Designing a minibinder against a response regulator receiver protein

A histidine sits on a helix of our target, with a methionine beside it and a lysine one turn along. Its ring can both pack against a hydrocarbon side chain and form hydrogen bonds. The target is a response regulator receiver protein from Sediminispirochaeta, and our binder, 94 residues long, faces it with two helices.

Here is the target: MSNDTVDAQILLVEDEALIAMAEAHMLEKQGFSVKTVLNGTDAIREGIKNEIDLILMDIDLGRNRMDGTEASKKILEQRDVPIIFLTSHSEKEYVSRVKGITQYGYILKNSGVFVLFQAIEKALKLFNKT

And here is the starting binder: HEEEEEERRLAIRIMALEIDLIIILILIFLIERRIFELKEEIAEGEEEIEDEEDEEEEEELKREKRRLKRLQSILRALAIMAQEEIEEIRAIMQ

Structure prediction before any mutation:
């Protein structure tokens, strides 16, 4: 039994503050520690820190800001960390963009919290094996 | 003695559920207000696009509509969580 998947430090990148608060609350109820940032610049600054075990990255980070795929590429230039993309899009072009950046996958935002928790646990276990 | 410990455990659990329920209800209230505001913004944006053919404004409108669907999904998830906590409180008190 591993405690590193339950007590993991999650960086949640979501540009809508109320969404970030609600998602953080749901993750915290599952035992995760959550830090939230509201833009790509802050996501890079916080995501390169070794204390972050996994990043939940919203692809659509607002109208005039660095999108989540760009932020993720910059973070991965500095360190190896699992990134799971959150998307409202099922469009093939968006899926292709995220598959080229990380092997840890993506989650449709309407899939439900249980799917998200399972994806987090799988990503953490896969990362720790490598 | 054992009865006192069990009553204390149940009271602590009920209190934790009640605190969490307050947080959920506050979030529901704030999100419902945000949804109302966003629906007004979307309606205004739809009027502007009919008058002007601007790709940037069309993309912004699509982002707002995705934001609305996301907020509505979160609201449903919070409502389910609240209902589950209410049912747990009822079960403990029975």

Every structure and every effect on binding that I describe is computed, not measured. Each round mutates the running best, which changes only when a variant beats it. Mutated residues are always the binder's, and the partners they touch are the target's.

We begin with Asp20Gln/Ile23Val/Arg67Ala/Glu85Met. Asp20 and Ile23, on the first helix, meet the target's His25. Asp20 and Glu85 form salt bridges with its Lys29, and Arg67 with its Asp15 and Glu16. The short version: far worse predicted binding. The variant cannot be placed reliably on the target. Losing so much charge pairing may be responsible, though we cannot single out one mutation.

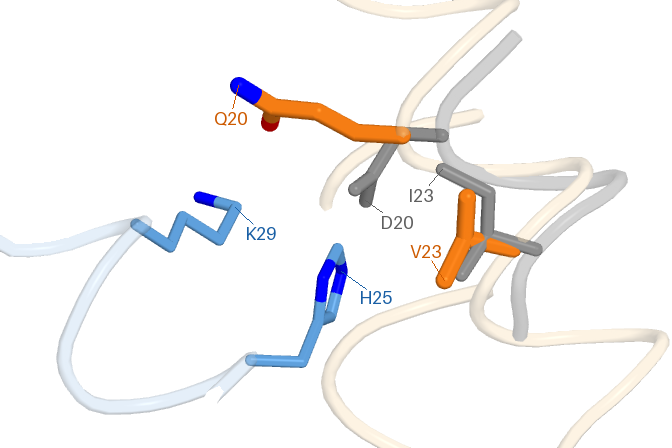
Asp20Gln/Ile23Val beside the target's His25 and Lys29, with old side chains in gray, new ones in orange and target residues in blue. Dashes in these pictures mark polar contacts in a single prediction; the text counts only contacts that most of the models share.

Next is Leu27Asn/Ile31Ala. Farther along the first helix, Leu27 rests against the target's Met21, Ala22 and His25, and Ile31 against its Leu18. This variant is predicted to bind far less favorably than the running best. No dependable arrangement emerges. A polar amide and a lone methyl group probably cover this greasy stretch poorly.

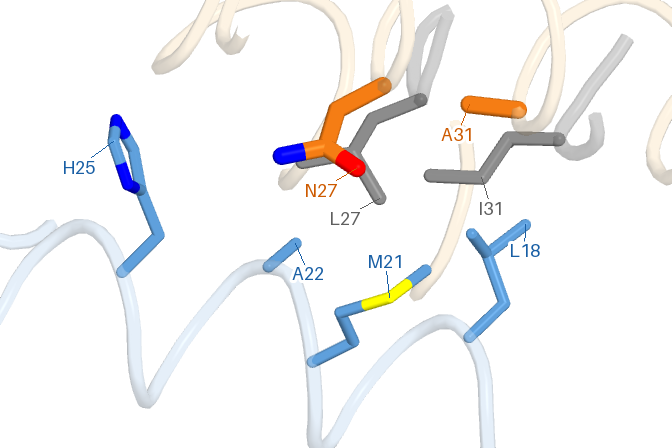
Leu27Asn/Ile31Ala with the target's Leu18, Met21, Ala22 and His25.

Leu27Gly/Glu60Asp changes the binder's Leu27 again, along with a second-helix glutamate that pairs with the target's Arg63. The predicted verdict is an impaired binder. Neither new residue keeps a lasting contact. Glycine has no side chain to pack, and aspartate may be too short to reach the arginine.

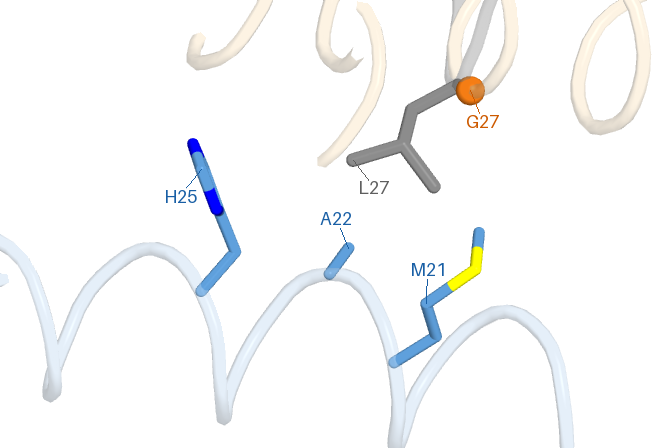
Leu27Gly with the target's Met21, Ala22 and His25.

Now take Leu30Met/Ile74Val/Leu78Val/Met81Ser. Leu30 touches the target's Leu18. On the second helix, Ile74 meets the target's Ile19, Leu78 grazes its Ala22, and Met81 lies against its Met26 and Lys29. Computed affinity for the target worsens sharply. We get no trustworthy structure, but shrinking three side chains along one helix plausibly leaves gaps in the packing.

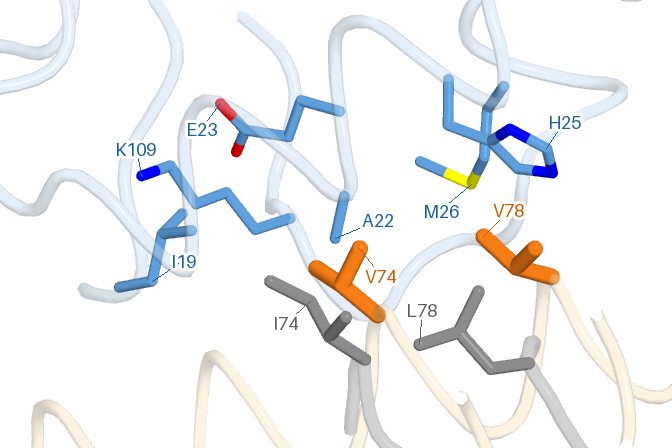
Ile74Val/Leu78Val near the target's Ile19, Ala22 and Met26.

Asp20Ala/Ile74Met replaces the aspartate that links the target's His25 and Lys29, and the isoleucine on its Ile19. In short, binding is expected to be much weaker. Met74 settles against the target's Ala22, Glu23 and Met26 instead, while Ala20 only brushes His25. New contacts appear elsewhere too, but apparently they cannot make up for those given away.

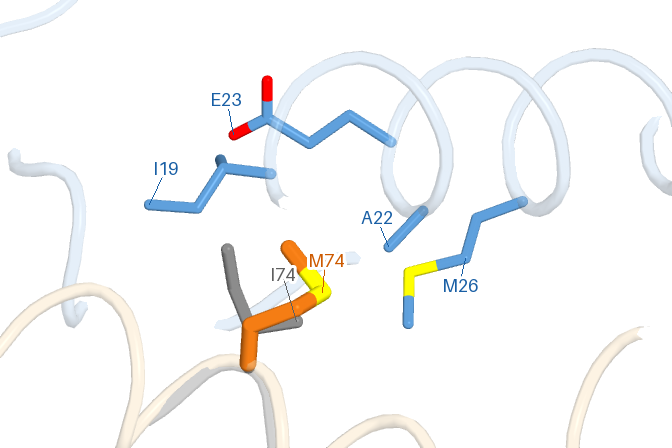
Ile74Met with the target's Ile19, Ala22, Glu23 and Met26.

Consider Arg67Leu/Arg70His, on the second helix. Arg67 pairs with the target's Asp15 and Glu16. Arg70 touches its Ile19, pairs with its Glu23 and hydrogen-bonds to the backbone of its Lys109, close to that lysine's positive charge. The modelled complex is more favorable, and this variant becomes the running best. Leu67 leans on Glu16, while His70 still touches Ile19 and Lys109 and hydrogen-bonds to Glu23. A largely neutral histidine may ease repulsion from the lysine, although this round does not separate the two mutations.

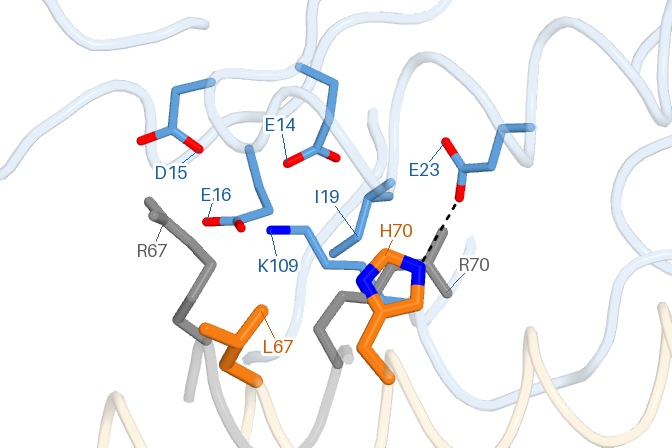
Arg67Leu/Arg70His near the target's Asp15, Glu16, Ile19, Glu23 and Lys109.

On that background comes Asp20Ser/Arg63Asp/Arg66Ala/Ile74Thr. Asp20 holds the target's His25 and Lys29, and the binder's Arg63 sits against the target's own Arg63. Arg66 touches the target's Ser88 and His89, and Ile74 its Ile19 and Glu23. The computed verdict is a severely impaired binder. Its position on the target is uncertain, so I can only suggest that lost pairing and packing outweigh any relief of repulsion between the arginines.

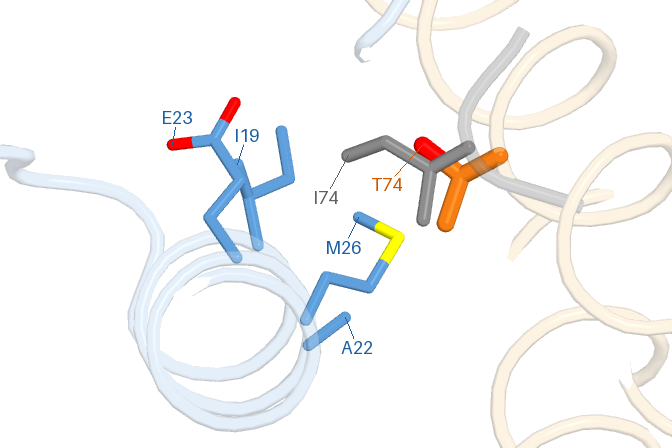
Ile74Thr, overlaid on the earlier design's pose, with the target's Ile19, Ala22, Glu23 and Met26.

Leu30Asp/Met81Gln alters the leucine on the target's Leu18 and the methionine on its Met26 and Lys29. Predicted affinity falls steeply. Asp30 still touches Leu18, but Gln81 merely skims its neighbors. A charge against a hydrocarbon side chain is probably costly, as is the looser packing.

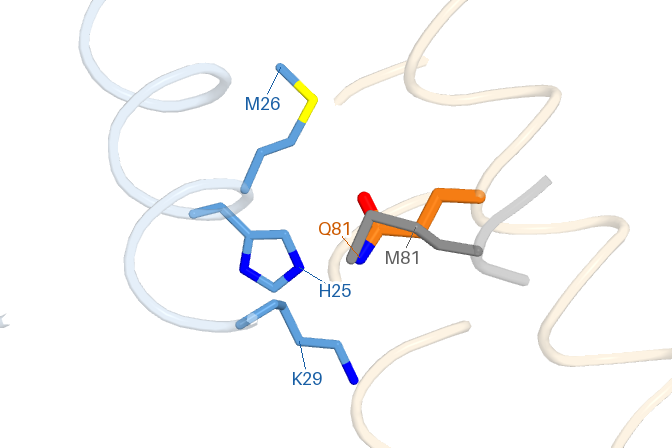
Met81Gln with the target's His25, Met26 and Lys29.

With Asp20Thr/Ile23Ala we return to the residues around the target's His25, including the salt bridge to its Lys29. The short answer is far worse predicted binding. Thr20 makes no stable contact, and Ala23 hardly reaches the histidine. These side chains seem to lack the charge and bulk that suit this end of the site.

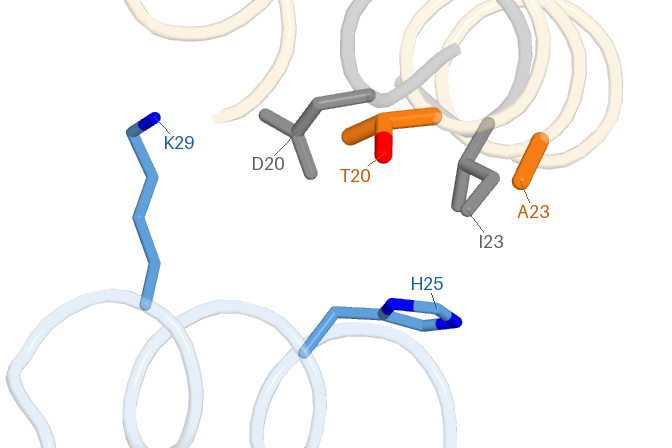
Asp20Thr/Ile23Ala with the target's His25 and Lys29.

Leu27Val/Arg63Asn changes the leucine spanning the target's Met21, Ala22 and His25, and the arginine facing its Arg63. The variant is predicted to bind less favorably than the running best. Val27 retains only Ala22, and Asn63 scarcely meets the target. The like-charge pairing is gone, so valine's shorter reach is the more natural suspect.

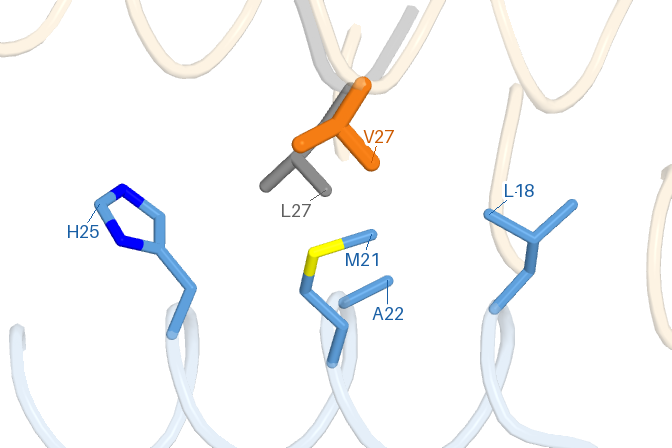
Leu27Val with the target's Leu18, Met21, Ala22 and His25.

Then we have Leu30Ile/Arg66Glu, where the old residues touch the target's Leu18 and its loop at Ser88 and His89, respectively. The modelled verdict is a weaker binder. Ile30 keeps Leu18, while Glu66 keeps only Ser88. Elsewhere, the binder's Leu27 loses the target's Ala22, and Arg34 loses its salt bridge to the target's Glu16. A shift in overall fit may be the cause.

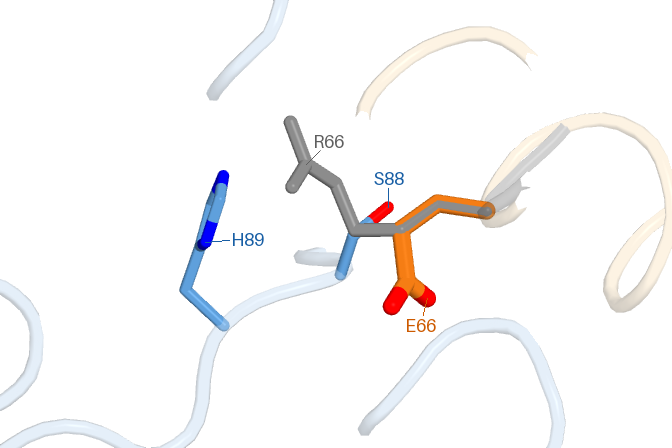
Arg66Glu with the target's Ser88 and His89.

Lys62Glu/Lys65Arg swaps two second-helix lysines that have no lasting contact with the target. Predicted affinity is about maintained, and the running best stays. The new residues find no partners either, which probably explains why even a charge reversal is tolerated.

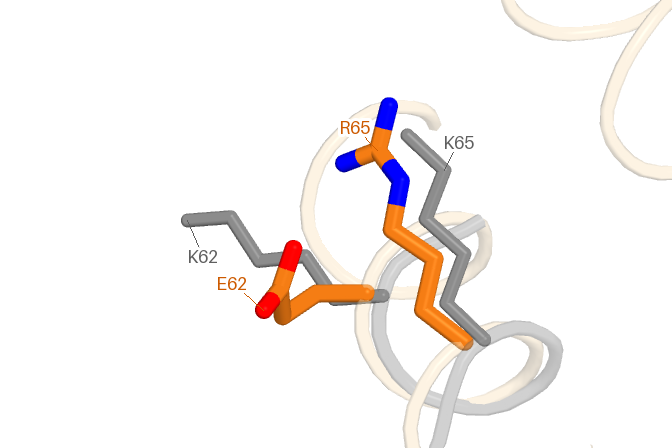
Lys62Glu/Lys65Arg, with no target residue near enough to draw.

In Lys69Arg/Ile74Lys, the old lysine has no regular partner, while the isoleucine touches the target's Ile19 and Glu23. In brief, binding is expected to be worse. Arg69 stays unengaged. Lys74 keeps the packing, and adds a salt bridge to Glu23 and a hydrogen bond to the target's Lys109 backbone. These contacts do not explain the loss; perhaps stripping water from the lysine costs more than they repay.

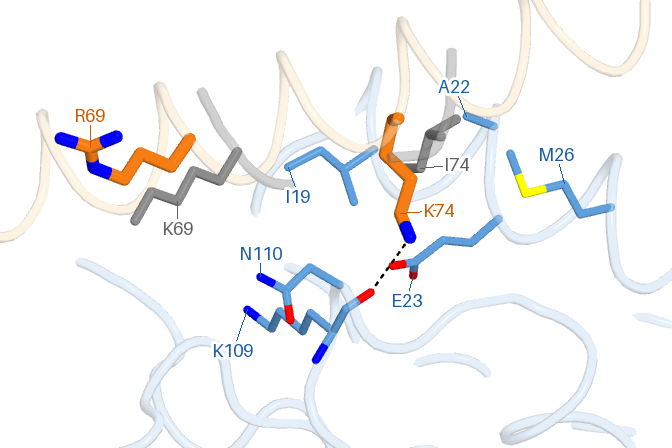
Lys69Arg/Ile74Lys near the target's Ile19, Glu23, Lys109 and Asn110.

Asp20Glu/Ile23Leu/Lys65Glu/His70Arg changes the pair beside the target's His25, a free lysine, and the histidine bonded to its Glu23. Modelled binding is less favorable than for the running best. Glu20 and Leu23 keep their partners. Arg70 pairs with the target's Glu14, Glu23 and Asp58, but again brings positive charge near its Lys109. That repulsion, and contacts lost elsewhere, may offset the salt bridges.

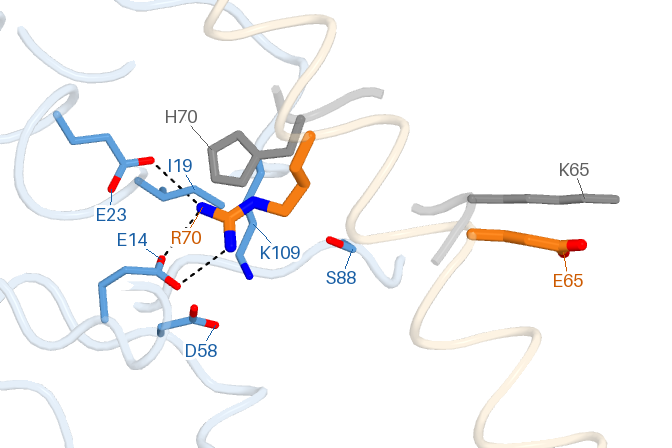
Lys65Glu/His70Arg near the target's Glu14, Glu23, Asp58 and Lys109.

Asp20Glu/Leu71Val lengthens the acid at the target's His25 and Lys29, and shortens the leucine on its Ile19. The predicted verdict is a greatly impaired binder, with no reliable placement. Valine may leave Ile19 poorly covered, but glutamate could share the blame.

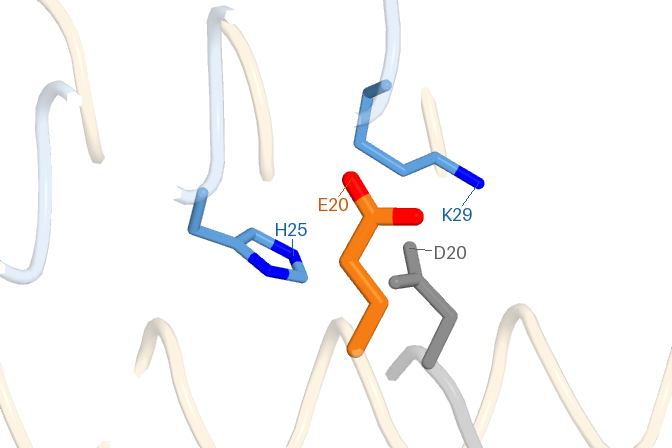
Asp20Glu, overlaid on the earlier design's pose, with the target's His25 and Lys29.

Lys69Ser/Leu71Tyr changes an unengaged lysine and that same leucine on the target's Ile19. Computed affinity improves, and we carry both mutations forward. Ser69 hydrogen-bonds to the target's Asn110. Tyr71 covers its Leu18 and Ile19 and hydrogen-bonds to its Glu16, while the binder's Arg34 lets go of Glu16 and Leu18. A ring tipped with a hydroxyl seems suited to this border between greasy and charged surface, though serine may contribute too.

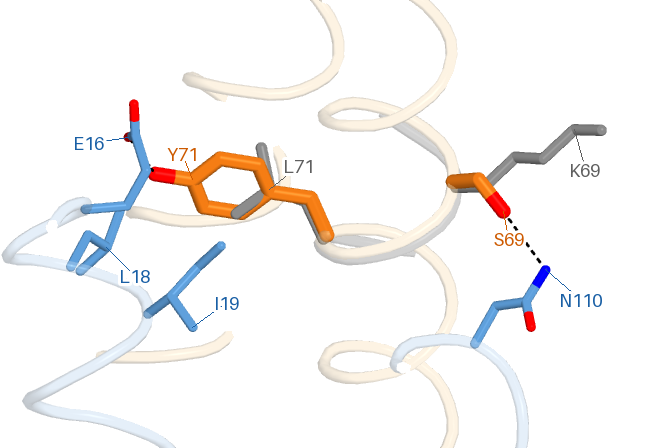
Lys69Ser/Leu71Tyr with the target's Glu16, Leu18, Ile19 and Asn110.

Now consider Ile24Gln/Arg66Asp/Ala77Ser/Glu85Gly. Ile24 grazes the target's His25, Arg66 hydrogen-bonds to its Ser88 and touches its His89, Ala77 meets its Val113, and Glu85 pairs with its Lys29. The short version is better predicted binding, so this becomes the running best. Gln24 lies against His25 and takes over the hydrogen bond from Asp20. Ser77 touches the target's Met26 and Val113 and hydrogen-bonds to the valine's backbone. Asp66 retains only Ser88, and Gly85 has no partner. The new hydrogen bonds plausibly outweigh those losses.

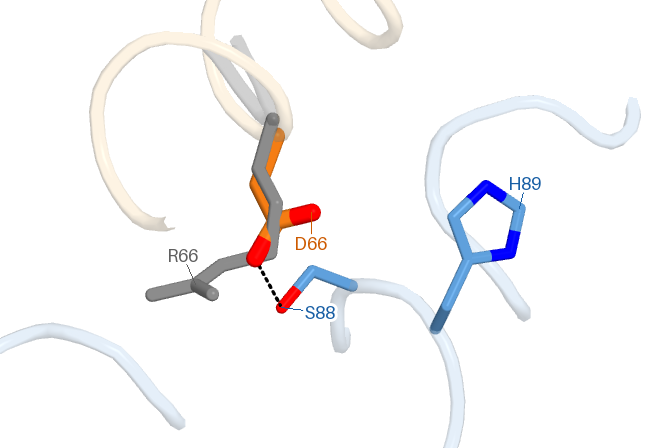
Arg66Asp with the target's Ser88 and His89.

Lys65Arg/Ala79Lys alters two second-helix residues without steady partners. The variant is predicted to bind about as favorably as the running best, and is not kept. Neither replacement engages the target, which presumably accounts for the result.

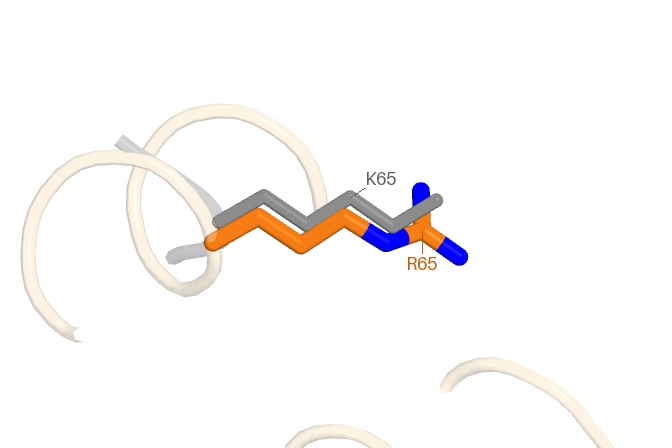
Lys65Arg, with no target residue near enough to draw.

Our best design overall therefore carries Ile24Gln/Arg66Asp/Arg67Leu/Lys69Ser/Arg70His/Leu71Tyr/Ala77Ser/Glu85Gly. It is predicted to bind far better than the start, and its interface is modelled with confidence.

Here is its sequence: HEEEEEERRLAIRIMALEIDLIIQLILIFLIERRIFELKEEIAEGEEEIEDEEDEEEEEELKREKDLLSHYQSILRSLAIMAQEGIEEIRAIMQ

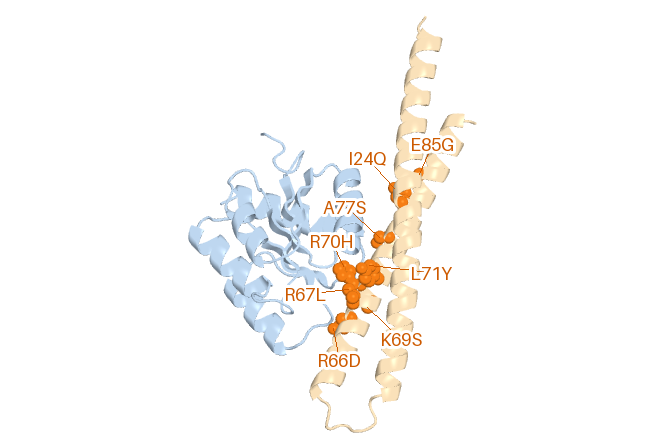
The whole final complex, with the target in pale blue, the binder in pale orange and side chains that differ from the start as orange spheres.

So what does this target want? The predictions favor substantial hydrophobic side chains along its helix: the binder's Leu30 and Ile31 on the target's Leu18, Leu27 across its Met21, Ala22 and His25, Ile23 on that histidine, and Ile74, Leu78 and Met81 around its Met26.

Around that core, they favor well-placed polar groups. The binder's Asp20 pairs with the target's Lys29, and hydrogen bonds run from binder to target between Gln24 and His25, His70 and Glu23, Tyr71 and Glu16, and the serines at 69, 73 and 77 and the stretch from Asn110 to Val113. Since mutations always came in groups, each one's share remains an inference. Binder positions 62, 65 and 79 look tolerant, the salt bridge from 85 looks dispensable, and the evidence at 66 is mixed.

The predictions argue against replacing the binder's Asp20, shrinking its hydrophobic core, putting charge at 30 or 74, or restoring arginine at 70 beside the target's Lys109. On this surface, they favor close packing edged with hydrogen bonds over additional salt bridges.